Editing an antibody Fv against FUBI

The target was the ubiquitin-like protein FUBI: MQLFVRAQELHTLEVTGQETVAQIKAHVASLEGIAPEDQVVLLAGSPLEDEATLGQCGVEALTTLEVAGRMLGG

The starting Fv, numbered sequentially along each chain, was: VH: QVQLQQSGPELVKPGASVKMSCKASGYTFVIYMMGWVKQRTGQGLEWIGEILPYNGRTYYNEKFKDKATLTADKSSNTAYMQLSSLTSEDSAVYFCARASWDLGGFYSYWGQGTTVTVSS VL: DIELTQSPASLSASVGETVTITCRASGNINNNLAWYQQKQGKSPQLLVYKASNLADGVPSRFSGSGSGTQYSLKINSLQPEDFGSYYCQHKDGSLPSTFGGGTKLEIK

Predicted structure:
Amino acid sequence: MQLFVRAQELHTLEVTGQETVAQIKAHVASLEGIAPEDQVVLLAGSPLEDEATLGQCGVEALTTLEVAGRMLGG
Amino acid sequence: QVQLQQSGPELVKPGASVKMSCKASGYTFVIYMMGWVKQRTGQGLEWIGEILPYNGRTYYNEKFKDKATLTADKSSNTAYMQLSSLTSEDSAVYFCARASWDLGGFYSYWGQGTTVTVSS
Amino acid sequence: DIELTQSPASLSASVGETVTITCRASGNINNNLAWYQQKQGKSPQLLVYKASNLADGVPSRFSGSGSGTQYSLKINSLQPEDFGSYYCQHKDGSLPSTFGGGTKLEIK
């Protein structure tokens, strides 16, 4: 299923729902250079825990996750 | 509405330590960086560092890494800064400020400041 | 580390005049610059973020511009409440943040 992740840019990811939030942070780190420890992944404004899977968080197809925390500049 | 309420003024002796607080309300405390800024009387602003309350991760200006210690208590929505080995150079107003990641990480909300006076 | 040089250090102007304050960075900061206003005895307030975006509630007579190493804050039709100090700030997640030395704006 497709998932959207809004950090500094909007990214589209293909996921199964078994990925952990930590794995999403690692992927965002590879795309934007934001260290995983500087990221807070949000679902509808609520922070998600690193150990939780996307399925455990209730993430559905075409959901947009937001990344907050310490953002890099340009 | 976002508010940052800082602890009251401190009069302390050289060589002592002081710990000041910044209590946040009106937003989700853990998801925004909290910055700390020094201003000596009649002088400009100096960046001390930042903390992410979500996991306690800190970033320091090298000038202050042995002077200041930043912590956060998620249960009370309060950030803290401790200053150690105080000298007259540490006499200043200290501000906390919330970084807004949606505004480029710049400080959109500020506390009222805590005045520290170091005197013999 | 990035150093910010603000100029002028102080400026006097009359109500209704247009003033410009500059901030020069020691290296390219890619528009990662903010402007703050601080009135005597008060906390700083954000005016401009990312070089040119006005913060909420800031009057449109304020504008930011610049790129690379050269940035400016312009105040059109100066008002009595604009008296105070102005600071630029560089903030990039990979470098320590820095402030400029400040500009004191006095109303004649």

Every structure and binding outcome here was computed, and none was measured.

The first mutant was heavy-chain I31P+Y32H+W101Y. In CDR-H1, Ile31 lay against target Leu42, Pro47 and Ala68 and made a backbone hydrogen bond with Gly69, while Tyr32 had no steady contact. Trp101, in CDR-H3, rested on target Ala68 and Met71. The combination was predicted to be harmful, and no reliable pose emerged. Proline may have distorted the loop, or tyrosine covered too little surface.

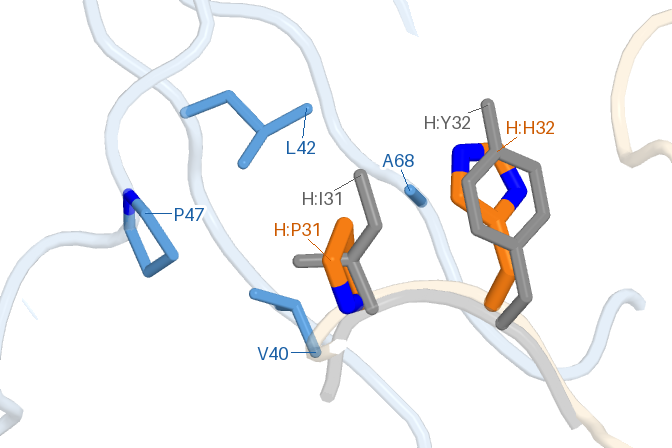
Heavy-chain I31P+Y32H near target Leu42, Pro47 and Ala68, with old side chains gray, new ones orange and target residues blue. Each close-up shows one of several predicted models, with close polar atoms joined by dashes; the text counts only contacts that most of the models share.

Heavy-chain I31V+R57I+Y59F paired Ile31 with two CDR-H2 positions. Arg57 formed salt bridges with target Glu37 and Asp38, and Tyr59 hydrogen-bonded to Asp38 and Arg70. This mutant was predicted to bind far worse and could not be placed with confidence. Removing both a positive charge and a hydroxyl plausibly left the acidic patch without partners.

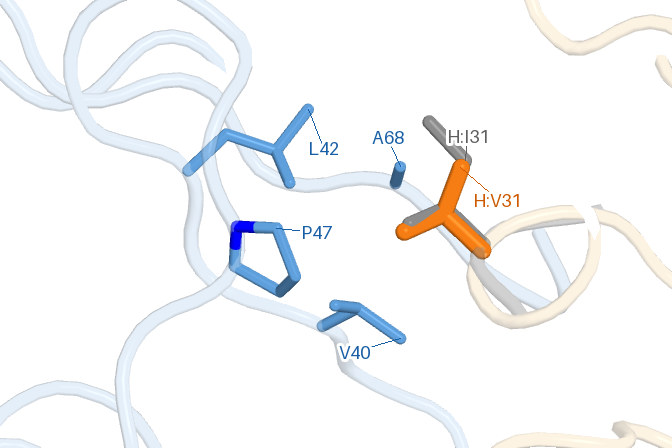
Heavy-chain I31V, overlaid on the incumbent's pose, near target Val40, Leu42 and Pro47.

Light-chain K91L replaced a CDR-L3 lysine that had no steady hold on the target. The modelled interface improved, and this mutant became the incumbent. The new leucine met target Leu72, in the C-terminal tail, probably a more suitable neighbor for a nonpolar side chain than for a charged one.

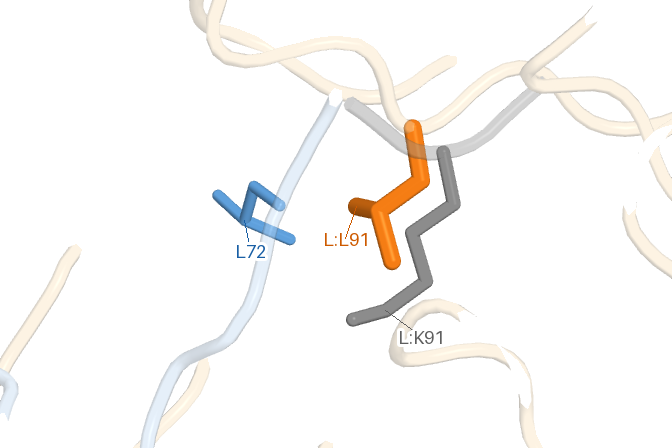
Light-chain K91L beside target Leu72.

Next came heavy-chain I31T+Y54L with light-chain L95R. Besides Ile31, this altered CDR-H2 Tyr54, which lay on target Val40 and Pro47 and hydrogen-bonded to Lys25 and the Leu48 backbone. Light-chain Leu95 only grazed target Arg70. The set was computed to be strongly unfavorable, with no dependable pose. Leucine cannot make tyrosine's side-chain hydrogen bonds, threonine is less hydrophobic than isoleucine, and the added arginine may have repelled Arg70.

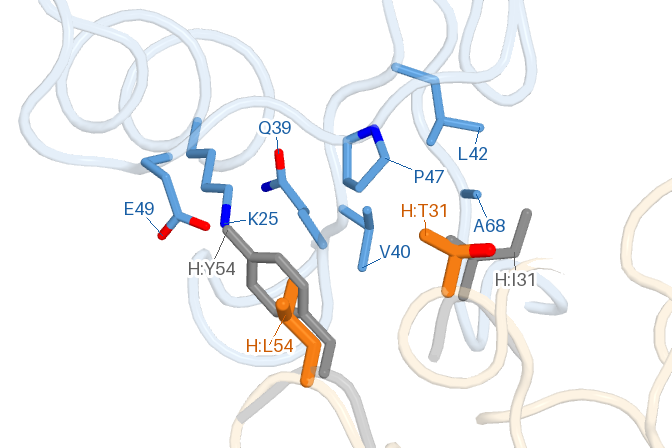
Heavy-chain I31T+Y54L near target Lys25, Val40, Leu42 and Pro47.

Heavy-chain T28Q+T58I with light-chain A55V changed residues in CDR-H1, CDR-H2 and CDR-L2 that made no consistent target contact. The edits were predicted to be helpful, and all were carried forward. Heavy-chain Gln28 now hydrogen-bonded to the backbone of target Gly45, while the other two stayed out of contact. Glutamine's longer reach is the visible explanation, though it was not tested alone.

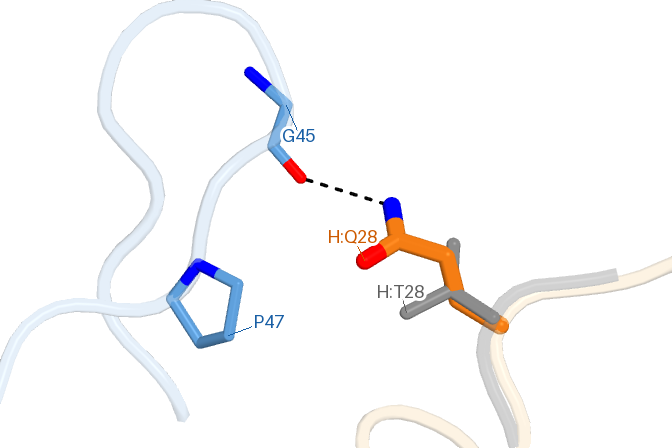
Heavy-chain T28Q near target Gly45 and Pro47.

In heavy-chain M33T+A99G+D102N, only CDR-H1 Met33 had been touching the target, at Arg70; the two CDR-H3 residues had no steady partner. This mutant was predicted to bind better and took over as the incumbent. Thr33 kept the contact, Gly99 and Asn102 gained none, and heavy-chain Glu50 now settled against Arg70. Smaller side chains may have let the arginine approach that acid, but the credit belongs to the set.

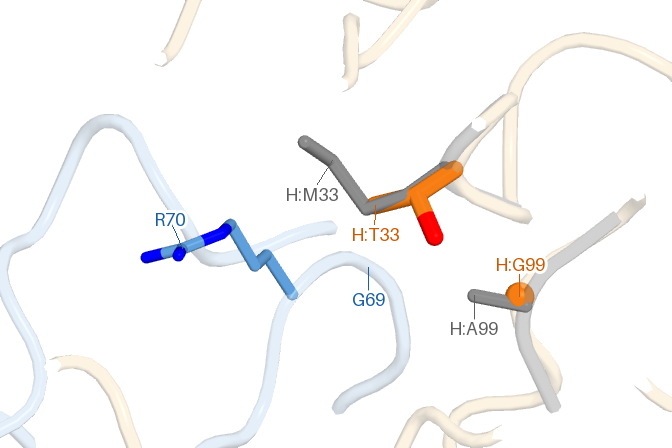
Heavy-chain M33T+A99G near target Gly69 and Arg70.

Heavy-chain I31M changed only the isoleucine that sat on target Leu42 and Pro47 and bonded to the Gly69 backbone. It was predicted to weaken binding greatly, leaving no trustworthy pose. Methionine is also hydrophobic, so the site seemed to depend on isoleucine's particular branched shape.

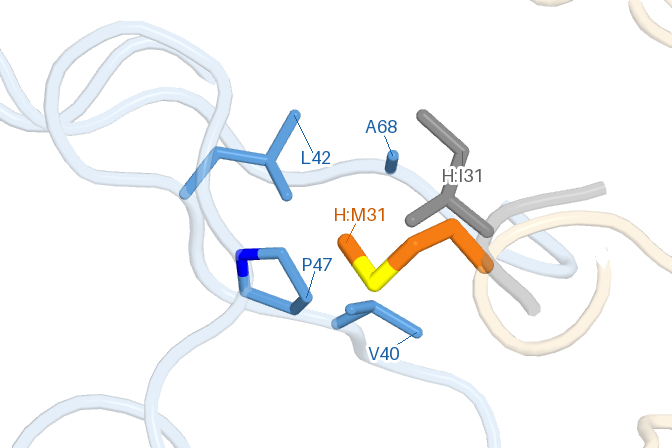
Heavy-chain I31M, overlaid on the incumbent's pose, near target Leu42 and Pro47.

Heavy-chain L52Y+Y54F+G105L involved CDR-H2 Leu52, which nestled against target Asp38, Val40 and Gly69, the hydrogen-bonding Tyr54, and CDR-H3 Gly105, which brushed target Leu72. The modelled interface deteriorated sharply, and the pose became uncertain. Phenylalanine lacks the hydroxyl for bonding to target Lys25 and Leu48, and the two enlarged residues may not have fitted.

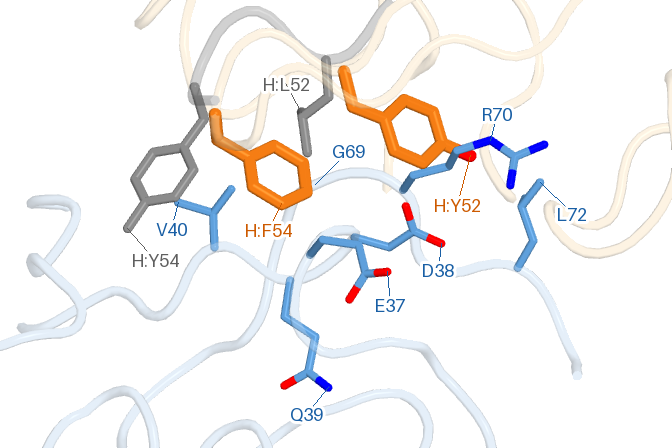
Heavy-chain L52Y+Y54F, overlaid on the incumbent's pose, near target Asp38, Val40 and Gly69.

Heavy-chain R57K+Y59H+G105W followed. In the incumbent, Arg57 leaned on target Glu37, Tyr59 bonded to Asp38 and lay against Arg70, and Gly105 skimmed Leu72. The mutant was predicted to bind much worse, without a well-defined pose. Lysine kept the charge, but histidine may have fallen short of Asp38, and tryptophan may have crowded the target's tail.

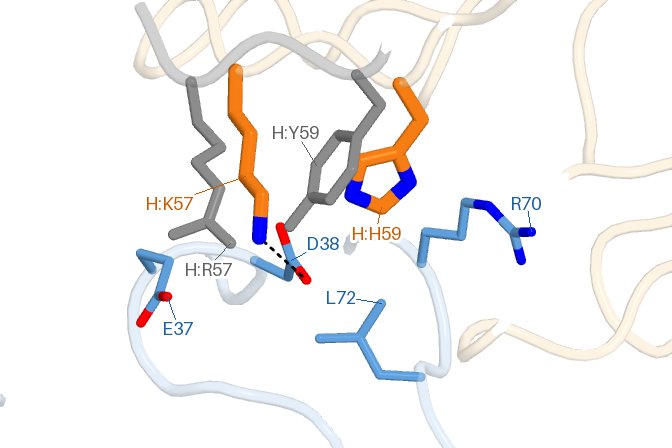
Heavy-chain R57K+Y59H near target Glu37, Asp38 and Arg70.

Heavy-chain Y54E+R57K with light-chain G93Y replaced the tyrosine bonded to target Lys25 and Leu48, the arginine on Glu37, and a CDR-L3 glycine in light contact with Arg70, Leu72 and Gly73. Together they were predicted to be very harmful. Heavy-chain Lys57 formed a salt bridge with target Glu37. Light-chain Tyr93 reached target Ile34 and bonded to the tail's backbone, and light-chain Lys50 met Gly73. However, heavy-chain Glu54 kept only its Val40 contact and sat close to target Glu49. The lost hydrogen bonds and the repulsion probably outweighed the gains.

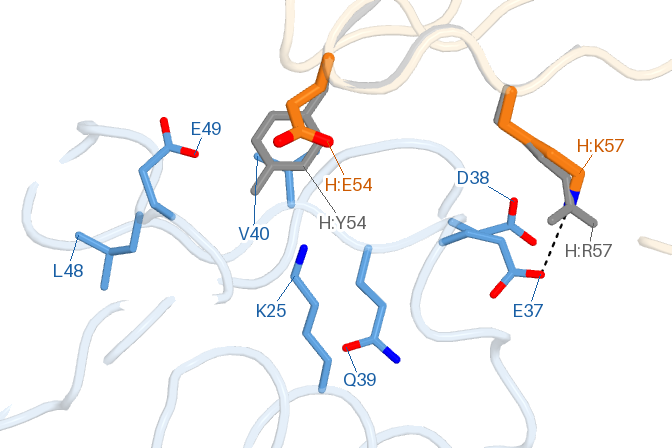
Heavy-chain Y54E+R57K near target Lys25, Glu37, Val40 and Glu49.

Heavy-chain T33F put an aromatic ring in place of the threonine touching target Arg70. It was computed to be highly unfavorable. Phe33 contacted target Asp38, Gly69 and Arg70, but heavy-chain Leu52 lost its contact with Gly69. The rigid ring apparently intruded on a space that had accepted either a small threonine or a flexible methionine.

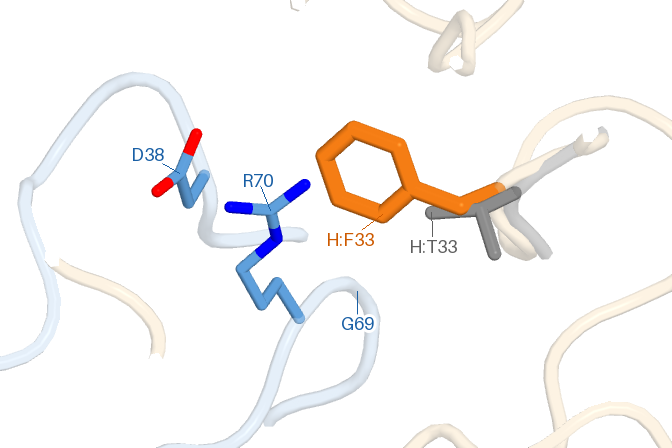
Heavy-chain T33F near target Asp38, Gly69 and Arg70.

Heavy-chain R57I+Y59F+G104S revisited the pair facing target Glu37, Asp38 and Arg70, along with a CDR-H3 glycine at the edge of Leu72. The edits were predicted to weaken binding severely, and no convincing pose was found. R57I+Y59F had now fared badly with two different companions, suggesting that the acidic patch needed polar partners.

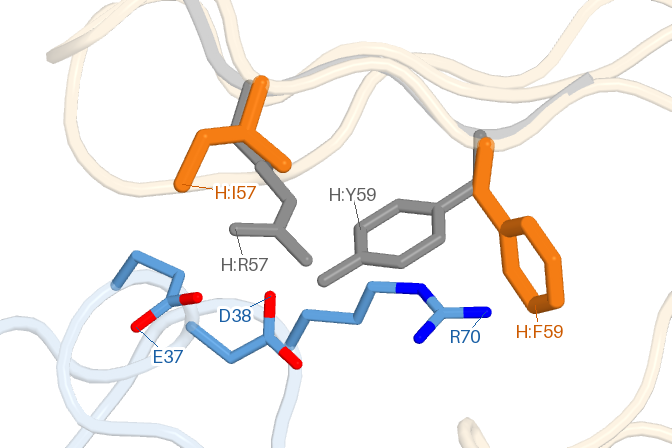
Heavy-chain R57I+Y59F, overlaid on the incumbent's pose, near target Glu37, Asp38 and Arg70.

Heavy-chain Q28N+T33V with light-chain D92Y altered the glutamine bonded to target Gly45, the threonine on Arg70, and a CDR-L3 aspartate that grazed Leu72 and Gly73. The modelled interface deteriorated markedly. Heavy-chain Val33 still touched Arg70, and light-chain Tyr92 lay on target Gly73 and Gly74. Heavy-chain Arg57 gained a salt bridge to target Asp38, and light-chain Lys50 a hydrogen bond to Gln8. The shorter heavy-chain Asn28 lost the Gly45 bond, which may have contributed, but the contacts hardly explain so large a drop.

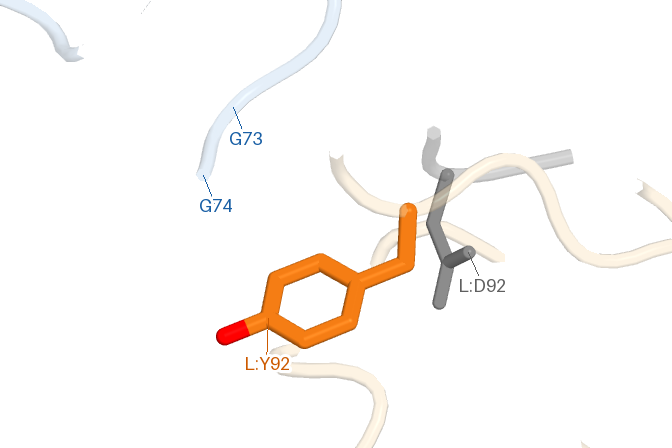
Light-chain D92Y near target Gly73 and Gly74.

Heavy-chain I31F+R57N with light-chain G93M changed the residues on target Leu42 and Pro47, on Glu37, and alongside the tail, respectively. This mutant was predicted to bind far worse and had no reliable placement. If methionine already fitted poorly at heavy-chain 31, a ring was unlikely to suit it, and asparagine offered the acidic patch no charge.

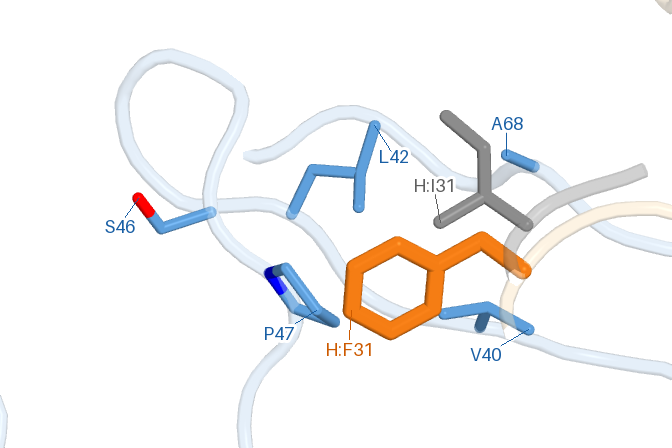
Heavy-chain I31F, overlaid on the incumbent's pose, near target Val40, Leu42 and Pro47.

Heavy-chain Y59W enlarged the ring that lay against target Asp38 and Arg70 and hydrogen-bonded to Asp38. The edit was predicted to be harmful. Trp59 still touched both residues but lost the hydrogen bond, and heavy-chain Glu50 no longer rested against Arg70. A new salt bridge from heavy-chain Arg57 to Asp38 did not compensate. Tyrosine's hydroxyl and size both seemed to matter.

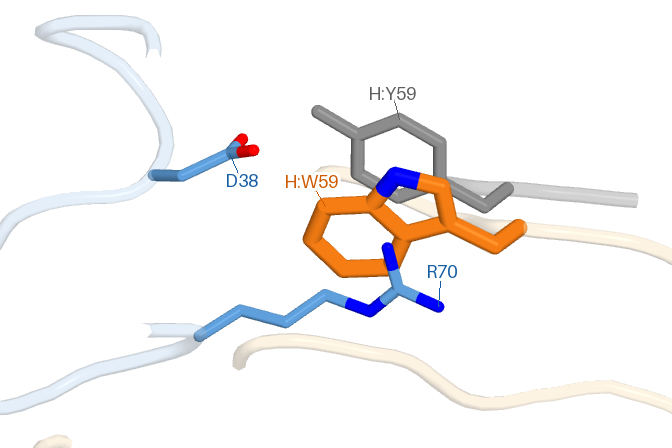
Heavy-chain Y59W beside target Asp38 and Arg70.

Heavy-chain L52S+R57E with light-chain G93Y replaced the leucine on target Asp38, Val40 and Gly69, the arginine on Glu37, and the glycine beside the tail. The set was computed to be very unfavorable, and its pose was unresolved. Serine probably left a gap over Val40, while glutamate would have brought negative charge to an already acidic surface.

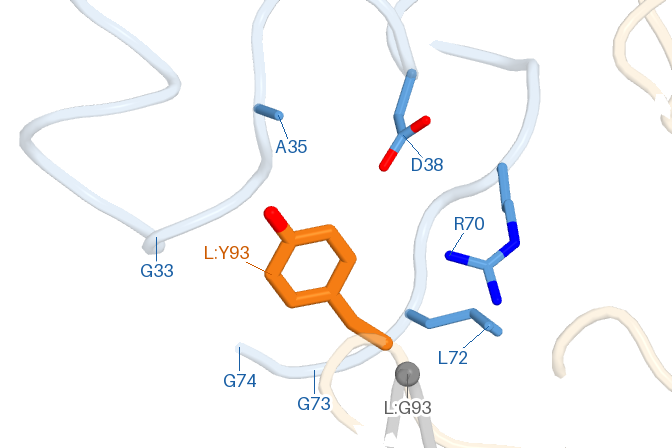
Light-chain G93Y, overlaid on the incumbent's pose, near target Asp38, Arg70, Leu72 and Gly73.

Heavy-chain Q28F+N55Y+G105T changed two residues that hydrogen-bonded to the target backbone, Gln28 at Gly45 and CDR-H2 Asn55 at Glu37, plus the glycine near Leu72. It was predicted to weaken binding greatly and gave no credible pose. Bulky rings were probably poor substitutes for the amides, though the threonine could also have been responsible.

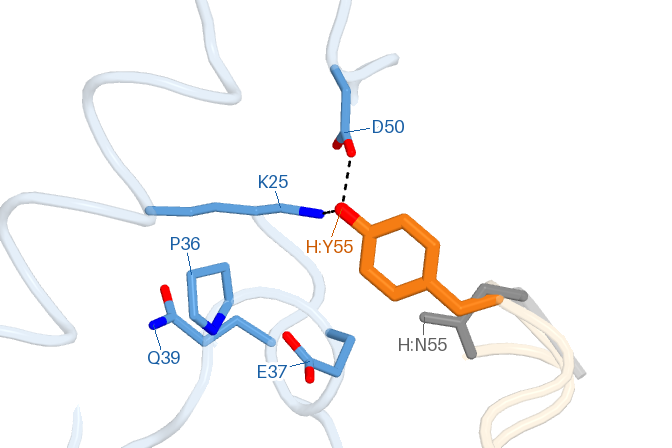
Heavy-chain N55Y near target Lys25, Pro36 and Glu37.

Heavy-chain Q28D+G99N with light-chain L91Y replaced the glutamine bonded to target Gly45, a glycine without steady contact, and the leucine on Leu72. The mutant was predicted to bind much worse. Heavy-chain Asn99 bonded to the target Gly69 backbone, light-chain Tyr91 and Gly93 bonded to Arg70, and light-chain Asn32 touched Gly73. Yet heavy-chain Asp28 lost the Gly45 bond, heavy-chain Tyr59 no longer lay against Asp38, and light-chain 91 gave up Leu72. The new polar contacts apparently could not replace the earlier fit.

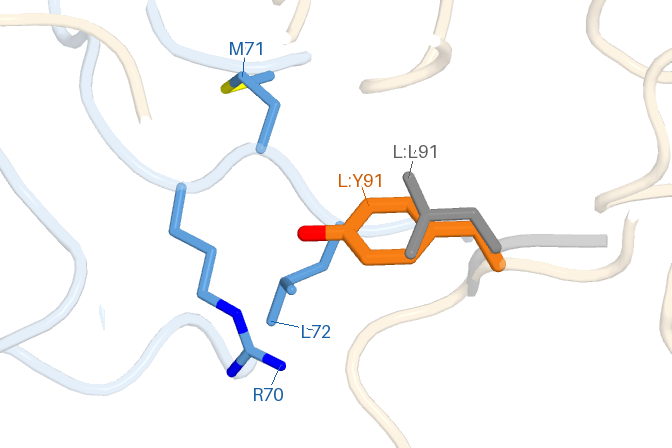
Light-chain L91Y near target Arg70, Met71 and Leu72.

The best design therefore carried heavy-chain T28Q+M33T+T58I+A99G+D102N and light-chain A55V+K91L. It was predicted to bind far better than the starting Fv, with a confidently modelled interface.

Its sequence was: VH: QVQLQQSGPELVKPGASVKMSCKASGYQFVIYTMGWVKQRTGQGLEWIGEILPYNGRIYYNEKFKDKATLTADKSSNTAYMQLSSLTSEDSAVYFCARGSWNLGGFYSYWGQGTTVTVSS VL: DIELTQSPASLSASVGETVTITCRASGNINNNLAWYQQKQGKSPQLLVYKASNLVDGVPSRFSGSGSGTQYSLKINSLQPEDFGSYYCQHLDGSLPSTFGGGTKLEIK

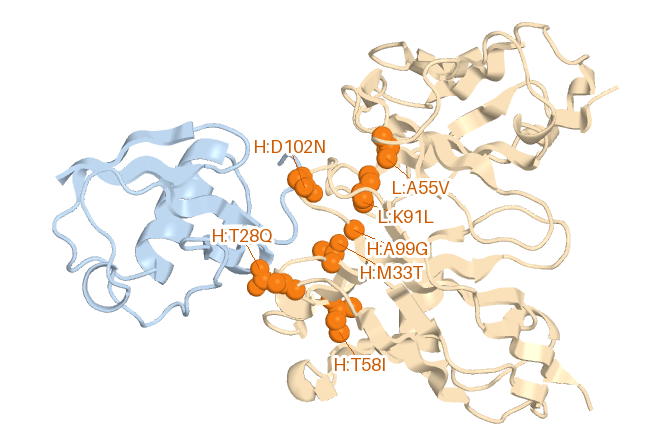
The final complex, with the target pale blue, the binder pale orange and side chains that differ from the start as orange spheres.

Against FUBI, the predictions favored an interface carried mainly by CDR-H1 and CDR-H2. On the heavy chain, they favored isoleucine at 31 for target Leu42 and Pro47, leucine at 52 for Val40, and tyrosine at 54 to cover Val40 while bonding to Lys25 and Leu48. The acidic Glu37 and Asp38 were best served by heavy-chain Asn55, Arg57 and Tyr59. Target Arg70 suited a compact heavy-chain Thr33 and a salt bridge with heavy-chain Glu50. At the edges, heavy-chain Gln28 reached target Gly45, heavy-chain Trp101 covered Ala68, and light-chain Leu91 gave Leu72 a hydrophobic partner.

Single edits argued against methionine at heavy-chain 31, phenylalanine at 33 and tryptophan at 59. Combined edits, less decisively, argued against acids at heavy-chain 54 or 57, removing the tyrosine hydroxyls, shortening Gln28, and enlarging the glycines beside the target's tail. The predictions favored preserving the central hydrogen bonds and close fit, because added contacts repeatedly failed to make up for disturbing them.